Biochemist: The target is a Roadblock/LC7 domain-containing protein from Nonomuraea.

Its sequence is: MDNLKQGALGIDLMISELVDADPGITHAAVISTDGRPLATTLHLAPGRAELLASYACELLKLAWGAATGFNAGSAHQVMIEMGGGVLITQTINDHLGLAVLADPECDLGNVAWHITHVANEVRQTVTPDVQKALHATRFR

The starting design, a 74-residue minibinder, is: SIEAILEKGDPPEVKIVKEIAEELAKGKIKNAETALKAAKKLYRVYQSEKDPEVREALNEILEELYDKYIKYRQ

Modelled complex:
Amino acid sequence: MDNLKQGALGIDLMISELVDADPGITHAAVISTDGRPLATTLHLAPGRAELLASYACELLKLAWGAATGFNAGSAHQVMIEMGGGVLITQTINDHLGLAVLADPECDLGNVAWHITHVANEVRQTVTPDVQKALHATRFR
Amino acid sequence: SIEAILEKGDPPEVKIVKEIAEELAKGKIKNAETALKAAKKLYRVYQSEKDPEVREALNEILEELYDKYIKYRQ
Repeated sequence: MDNLKQGALGIDLMISELVDADPGITHAAVISTDGRPLATTLHLAPGRAELLASYACELLKLAWGAATGFNAGSAHQVMIEMGGGVLITQTINDHLGLAVLADPECDLGNVAWHITHVANEVRQTVTPDVQKALHATRFR
Repeated sequence: SIEAILEKGDPPEVKIVKEIAEELAKGKIKNAETALKAAKKLYRVYQSEKDPEVREALNEILEELYDKYIKYRQ
């Protein structure tokens, strides 16, 4: 198995672990800052994955702009609490985010902790080549 | 190769490889969900494994799980 497949599999396993570790989390995706999903957990339909990535990208861009505008360093996380669920988006790096869907009754503190942990693991795993390989083989 | 490690003794890492290979042979790994569960066990071992024969067997099984069940699940 080549390094690109190893990296891609590693990311799939990390986001799968996120859903397994927290009962409040239903789905997760690694998304590109150009608005595309690069990896998703099971049972997230492609149309929903595209929608999630599009919104997560826009939310991160707003958050980054706010951090800059207030001279507050870097933005790490954005959360939208909705009547039917929670959308959390975590910065991974300048090119990637981690988008998470959670149940409305979830423990937000636990969810945020697990998301931060997994985002750090993904950051350590993803290289430019792995990112490019994910984009080339998924969500076309 | 998988066959080569089947002739080794049973340290924990070899037992995991043998277990997953047997599940594959018995048709217990049949979709992305079961493949991801198996891959999690193997990947944990793979990250720290140094024996070239065990690493090769892990690579063979992980690649089969990825190519057959995981990368195209969407």

Where does it sit?

Structural biologist: Its third and fourth helices lie against a target helix bearing Lys5, Gln6, Leu9, Asp12, Leu13, Ser16 and Asp20. The site also includes the target's Met1, Arg138 and the loop from Thr40 to His43. All structures and binding changes here are computed rather than measured.

Biochemist: Would K30D in the binder help or hurt the interaction?

Structural biologist: Help, by the prediction. This loop position has no lasting target contact with either residue. Elsewhere, binder Ala32 meets target Leu42 and binder Asn59 engages target Met1, while losses include binder Arg73's salt bridge to target Asp12. Any benefit of reversing the charge seems indirect. This mutant becomes the template for further mutations.

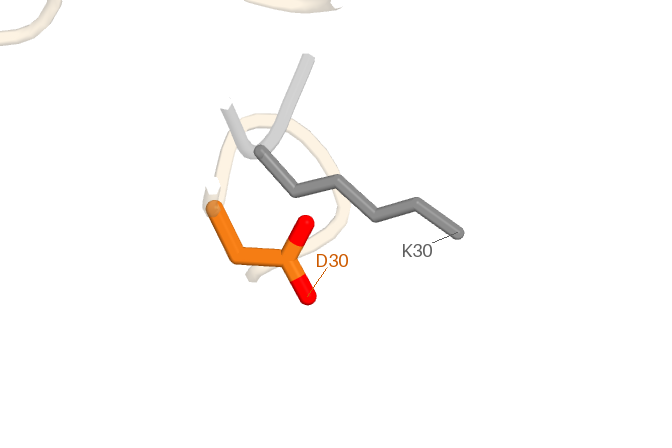
K30D, with no target residue near enough to draw; close-ups show old side chains in gray, new ones in orange and target residues in blue. Only one of the repeated predictions is pictured each time, with dashes for its possible hydrogen bonds; some don't hold up in repeat predictions, and the text doesn't count them.

Biochemist: What is the expected binding outcome of Y69N?

Structural biologist: Probably diminished binding. Binder Tyr69 rests against target Asp12 and Leu42, whereas asparagine only grazes them. The shorter side chain presumably cannot span the gap between the target's helix and loop.

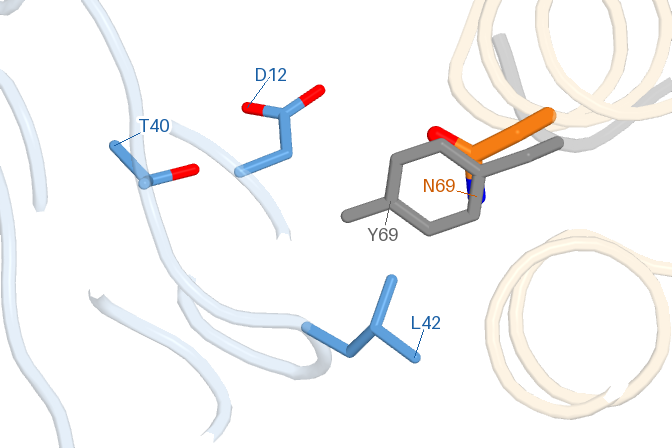
Y69N beside target Asp12, Thr40 and Leu42.

Biochemist: Up, down, or flat: binding after E63V?

Structural biologist: Sharply down, in the model. Binder Glu63 forms a salt bridge with target Lys5 and a hydrogen bond to the backbone of target Met1. Valine touches target Asp2 and Lys5 but can make neither bond, which likely explains the drop.

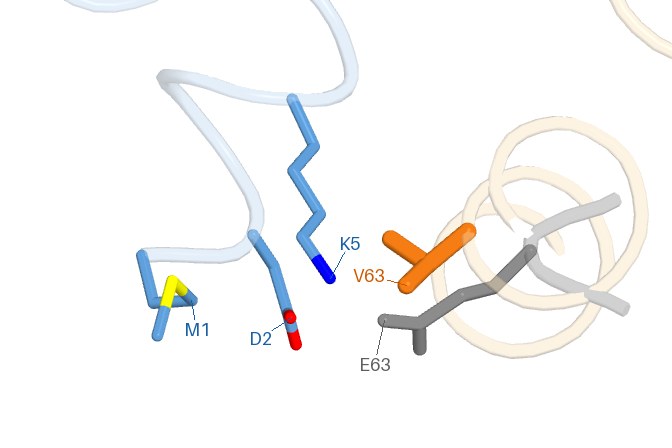
E63V with target Met1, Asp2 and Lys5.

Biochemist: Should I expect A39L to leave binding intact, or change it?

Structural biologist: Expect a change for the better. Binder Ala39 hardly reaches target Leu9, while leucine settles against it, plausibly burying more hydrophobic surface. Binder Leu36 also takes over from Ala32 against target Leu42. A39L joins K30D in the template.

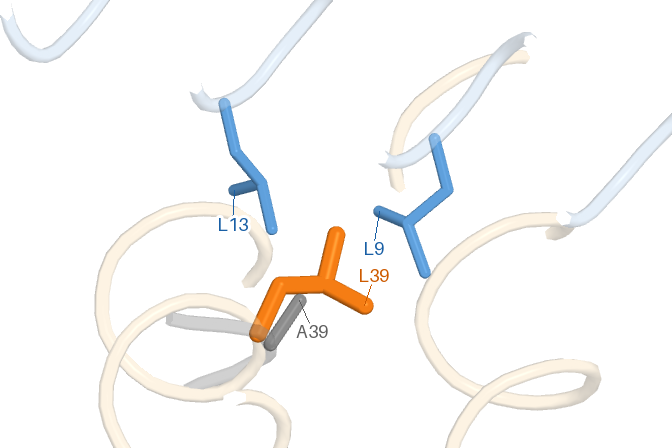
A39L near target Leu9 and Leu13.

Biochemist: Is A32E+Y46A+E63Q likely to make the binder stickier?

Structural biologist: No, it is predicted to be much less sticky. Binder Glu32 gains contact with target Leu42, but Ala46 gives up the tyrosine's hydrogen bond to target Gln6. Binder Gln63 still touches target Met1, yet loses the hydrogen bond there and the salt bridge to Lys5. The missing charge is a reasonable suspect, though the three effects cannot be separated.

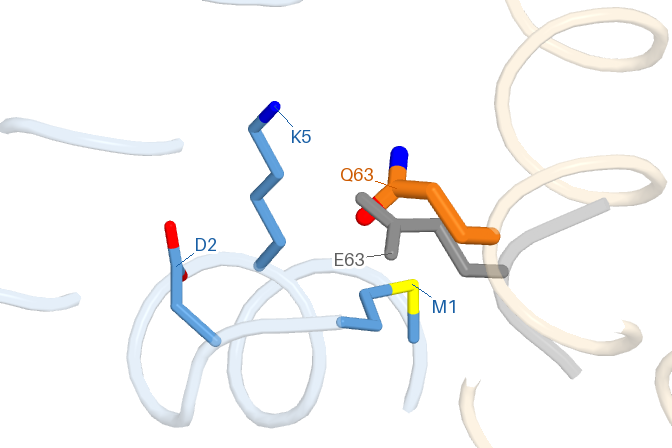
E63Q with target Met1, Asp2 and Lys5.

Biochemist: Can you tell me whether L36H damages the interface?

Structural biologist: Yes, predicted binding suffers. Histidine keeps the leucine's contact with target Leu42, but binder Lys40 loses its hydrogen bond to target Ser16. A polar ring may suit this hydrophobic neighbor less well.

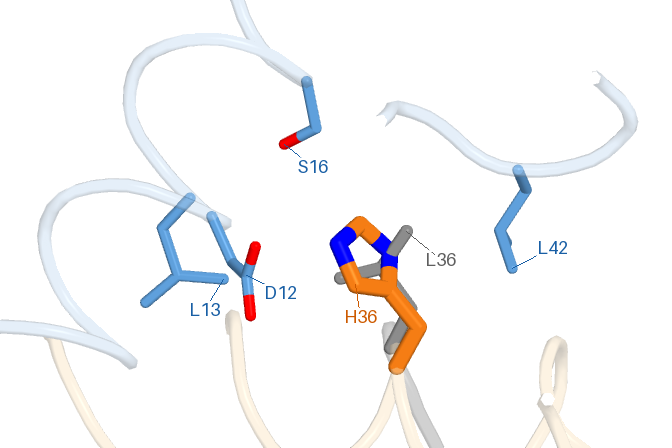
L36H among target Asp12, Leu13, Ser16 and Leu42.

Biochemist: Would L36A help or hurt?

Structural biologist: Hurt, according to the model. Alanine scarcely reaches target Leu42, which the leucine leans on. Taken with the histidine mutant, this suggests that binder position 36 needs both reach and nonpolar character.

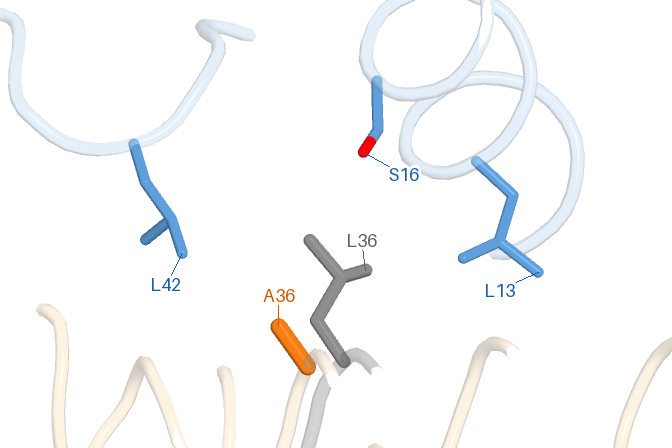
L36A with target Leu13, Ser16 and Leu42.

Biochemist: What outcome is expected from E63W?

Structural biologist: Greatly diminished binding is expected. Tryptophan spreads over target Lys5, Gln6 and Leu9, but the glutamate's polar bonds disappear, as does binder Asp67's salt bridge to target Lys5. Broader contact apparently cannot replace charge pairing here.

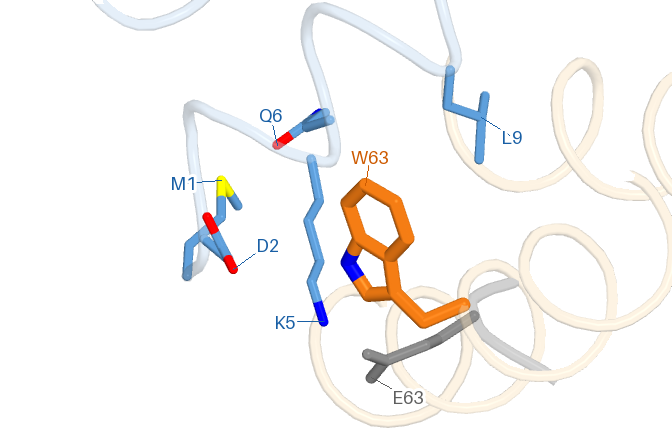
E63W beside target Met1, Asp2, Lys5, Gln6 and Leu9.

Biochemist: Is binding up, down, or flat after K40R?

Structural biologist: Flat, as computed. Like lysine, arginine hydrogen-bonds to target Ser16 and pairs with target Asp20, so either positive side chain seems to serve. The template keeps lysine.

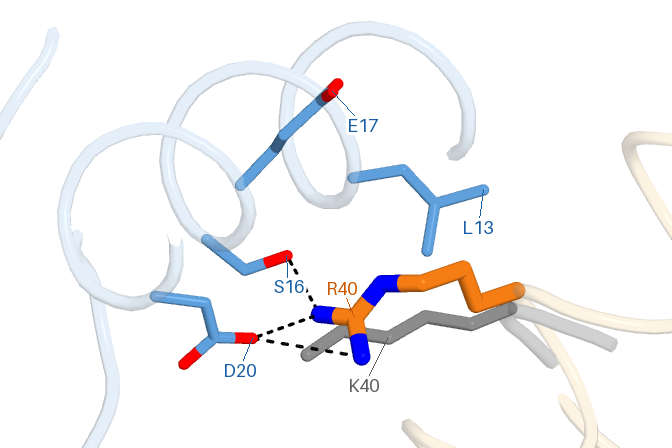
K40R with target Leu13, Ser16, Glu17 and Asp20.

Biochemist: Should Y69A leave binding intact, or change it?

Structural biologist: The prediction is a large change for the worse. Alanine abandons the tyrosine's contacts with target Asp12 and Leu42, and no other contact shifts. Tyrosine, asparagine and alanine fare progressively worse, which suggests that the ring's bulk matters.

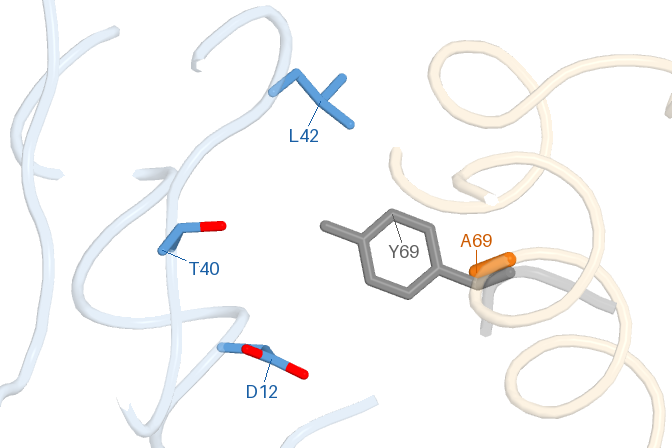
Y69A near target Asp12, Thr40 and Leu42.

Biochemist: Is K40H+E63W+R73L likely to be stickier toward the target?

Structural biologist: No, far less sticky in the model. Binder His40 keeps the hydrogen bond to target Ser16 but loses the salt bridge to Asp20, and binder Trp63 loses the one to target Lys5. Binder Leu73 stays against target Leu42 without the arginine's hydrogen bonds to Thr40 and Thr41 in that loop. E63W is already costly alone, so the share of the other two is unclear.

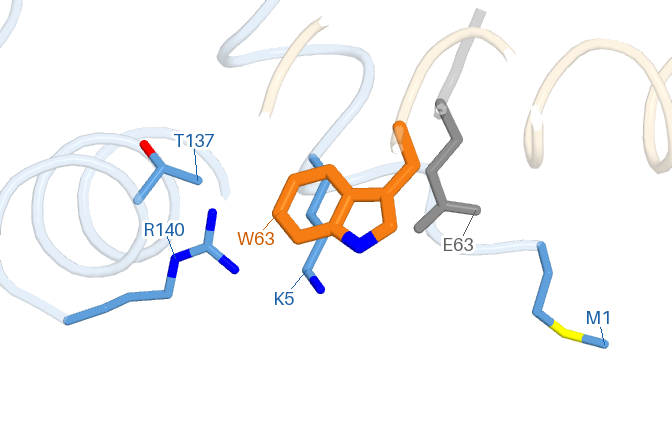
E63W with target Met1, Lys5, Thr137 and Arg140.

Biochemist: Does Y46H damage the interface?

Structural biologist: No, predicted binding holds. Binder Tyr46 lies against target Gln6 and hydrogen-bonds to it, while histidine only brushes it. Either that bond is dispensable, or a new one between binder Glu33 and target His43 compensates. The template retains tyrosine.

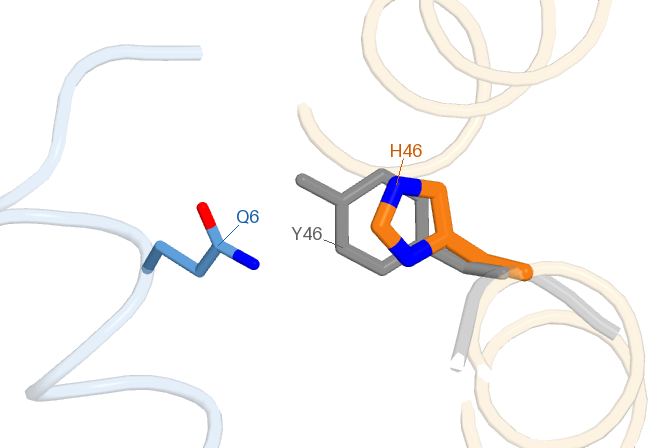
Y46H beside target Gln6.

Biochemist: Would K15A+E63D+I70L help or hurt?

Structural biologist: It is predicted to help. Binder Asp63 keeps the salt bridge to target Lys5 and contact with Met1, though it drops the glutamate's backbone hydrogen bond. Binder position 15 stays out of contact, and position 70 only skims target Asp12 either way. Meanwhile, binder Ala32 and Glu33 pick up target Leu42 and His43, respectively. No single mutation can take the credit, and all three enter the template.

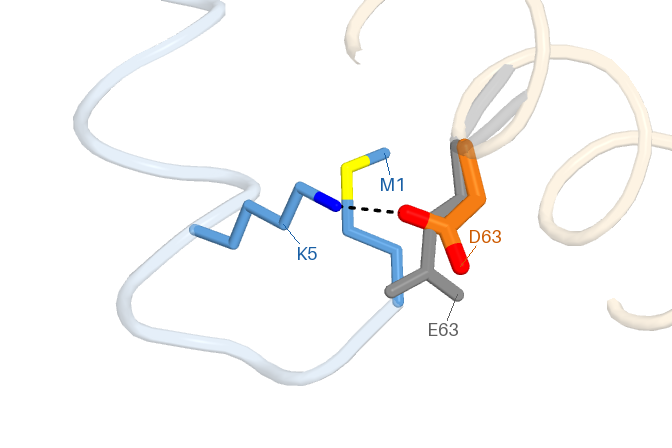
E63D with target Met1 and Lys5.

Biochemist: What is the expected outcome of L36F+L39M+Y46L?

Structural biologist: Much weaker binding is expected. Phenylalanine at binder position 36 leaves target Leu42 and lies along Asp12, Leu13 and Ser16 of the target helix, while binder Lys40 loses its bond to that serine. Binder Met39 still meets target Leu9, but Leu46 nearly lets go of target Gln6. The bulky ring may crowd its neighbors, although its effect is not isolated.

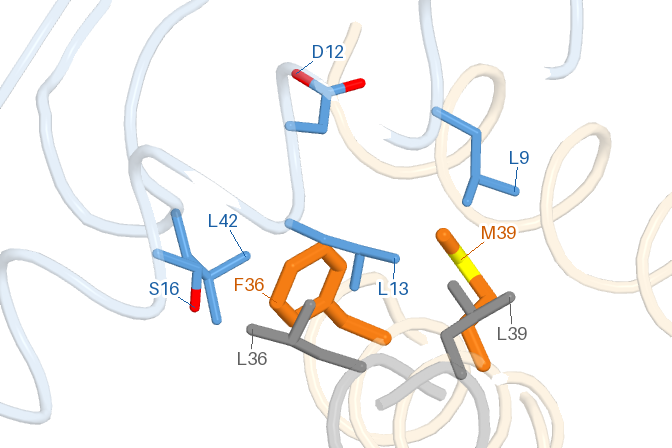
L36F and L39M among target Leu9, Asp12, Leu13, Ser16 and Leu42.

Biochemist: Up, down, or flat after N59D?

Structural biologist: Flat, by the prediction. Asparagine and aspartate both touch target Met1 and hydrogen-bond to its backbone. Their similar shape seems to matter more than their charge, and the template keeps asparagine.

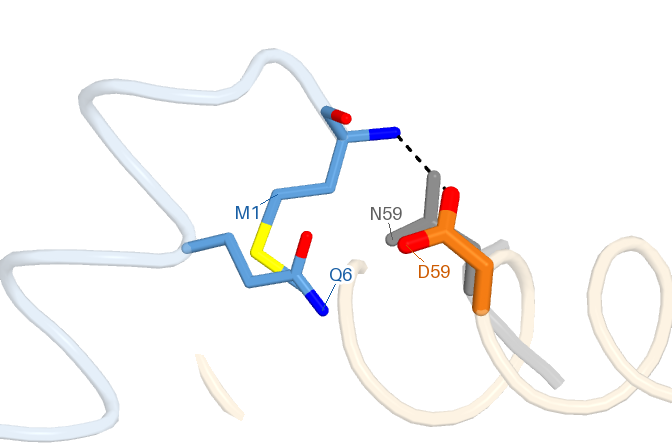
N59D near target Met1 and Gln6.

Biochemist: Should I expect L62Y to preserve binding or change it?

Structural biologist: Expect it to be much worse. Tyrosine presses against target Met1 and Leu9, which the leucine only grazes. However, binder Tyr66 loses its hydrogen bond to target Asp12, Asp67 its salt bridge to target Lys5, and Tyr69 its contact with target Leu42. The added bulk may push the binder's fourth helix out of place.

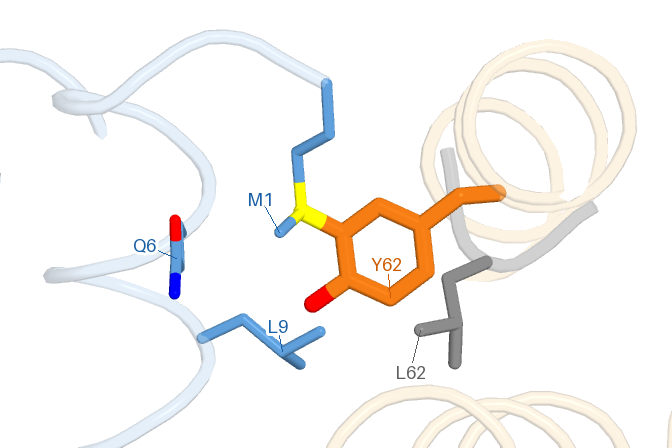
L62Y with target Met1, Gln6 and Leu9.

Biochemist: Is P12E+Y46F+K71G likely to make the binder stickier?

Structural biologist: No, it is modelled as far less sticky. Binder Phe46 still touches target Gln6 but has no hydroxyl to bond with it. Binder positions 12 and 71 make little or no contact before or after. Glycine might loosen the fourth helix, where Tyr69 loses target Leu42 and Arg73 loses a bond to target Thr40, but the blame cannot be assigned.

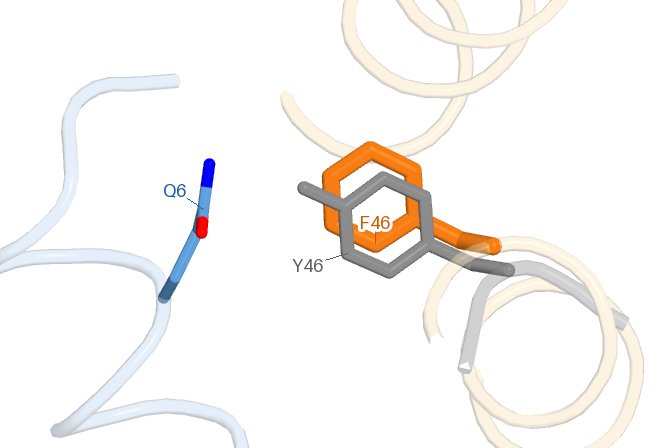
Y46F beside target Gln6.

Biochemist: Can you tell whether E33T damages the interface?

Structural biologist: Binding is predicted to hold. Binder Glu33 touches target Leu42 and hydrogen-bonds to target His43, whereas threonine hardly reaches either. Those contacts apparently add little. The template is unchanged.

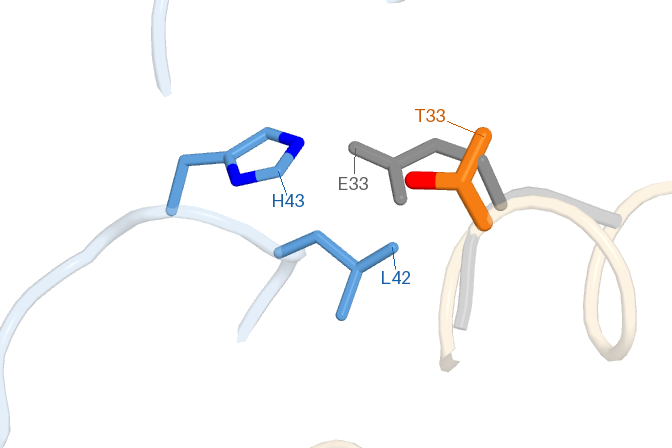
E33T near target Leu42 and His43.

Biochemist: Would L70Y help or hurt the interaction?

Structural biologist: Hurt badly, in the prediction. Where leucine only skims target Asp12, tyrosine lies against it and forms a hydrogen bond, but binder Tyr66 loses its own bond to that aspartate. The tyrosines may compete for one partner, though the contacts don't fully explain so large a drop.

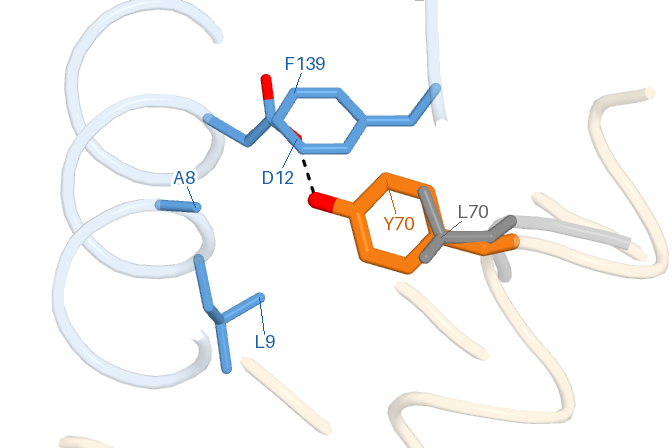
L70Y with target Ala8, Leu9, Asp12 and Phe139.

Biochemist: Which design comes out best overall?

Structural biologist: The one carrying K15A+K30D+A39L+E63D+I70L. It is predicted to bind far better than the starting design, and its interface is modelled with confidence.

Its sequence is: SIEAILEKGDPPEVAIVKEIAEELAKGKIDNAETALKALKKLYRVYQSEKDPEVREALNEILDELYDKYLKYRQ

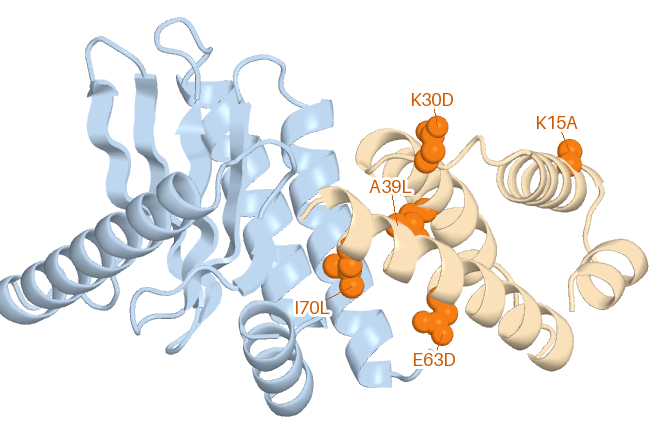
The final complex, with the target pale blue, the binder pale orange and side chains that differ from the start as orange spheres.

Biochemist: So what does this target want from a binder?

Structural biologist: The predictions favor a hydrophobic center flanked by charge pairs. In the center, that means leucine at binder position 39 against target Leu9, with leucine at 36 and tyrosine at 69 against target Leu42. On the flanks, it means an acid at binder position 63 for target Lys5, and lysine or arginine at 40 for target Ser16 and Asp20. Binder Tyr66, Asp67 and Arg73 add polar bonds to target Asp12, Lys5 and Thr40, respectively, though no mutant tests them alone. Binder positions 33, 46 and 59 each tolerate a polar replacement.

The predictions disfavor removing the charge at binder position 63, shrinking 36 or 69, placing histidine at 36, or putting tyrosine at 62 or 70, where new contacts come at the expense of existing ones.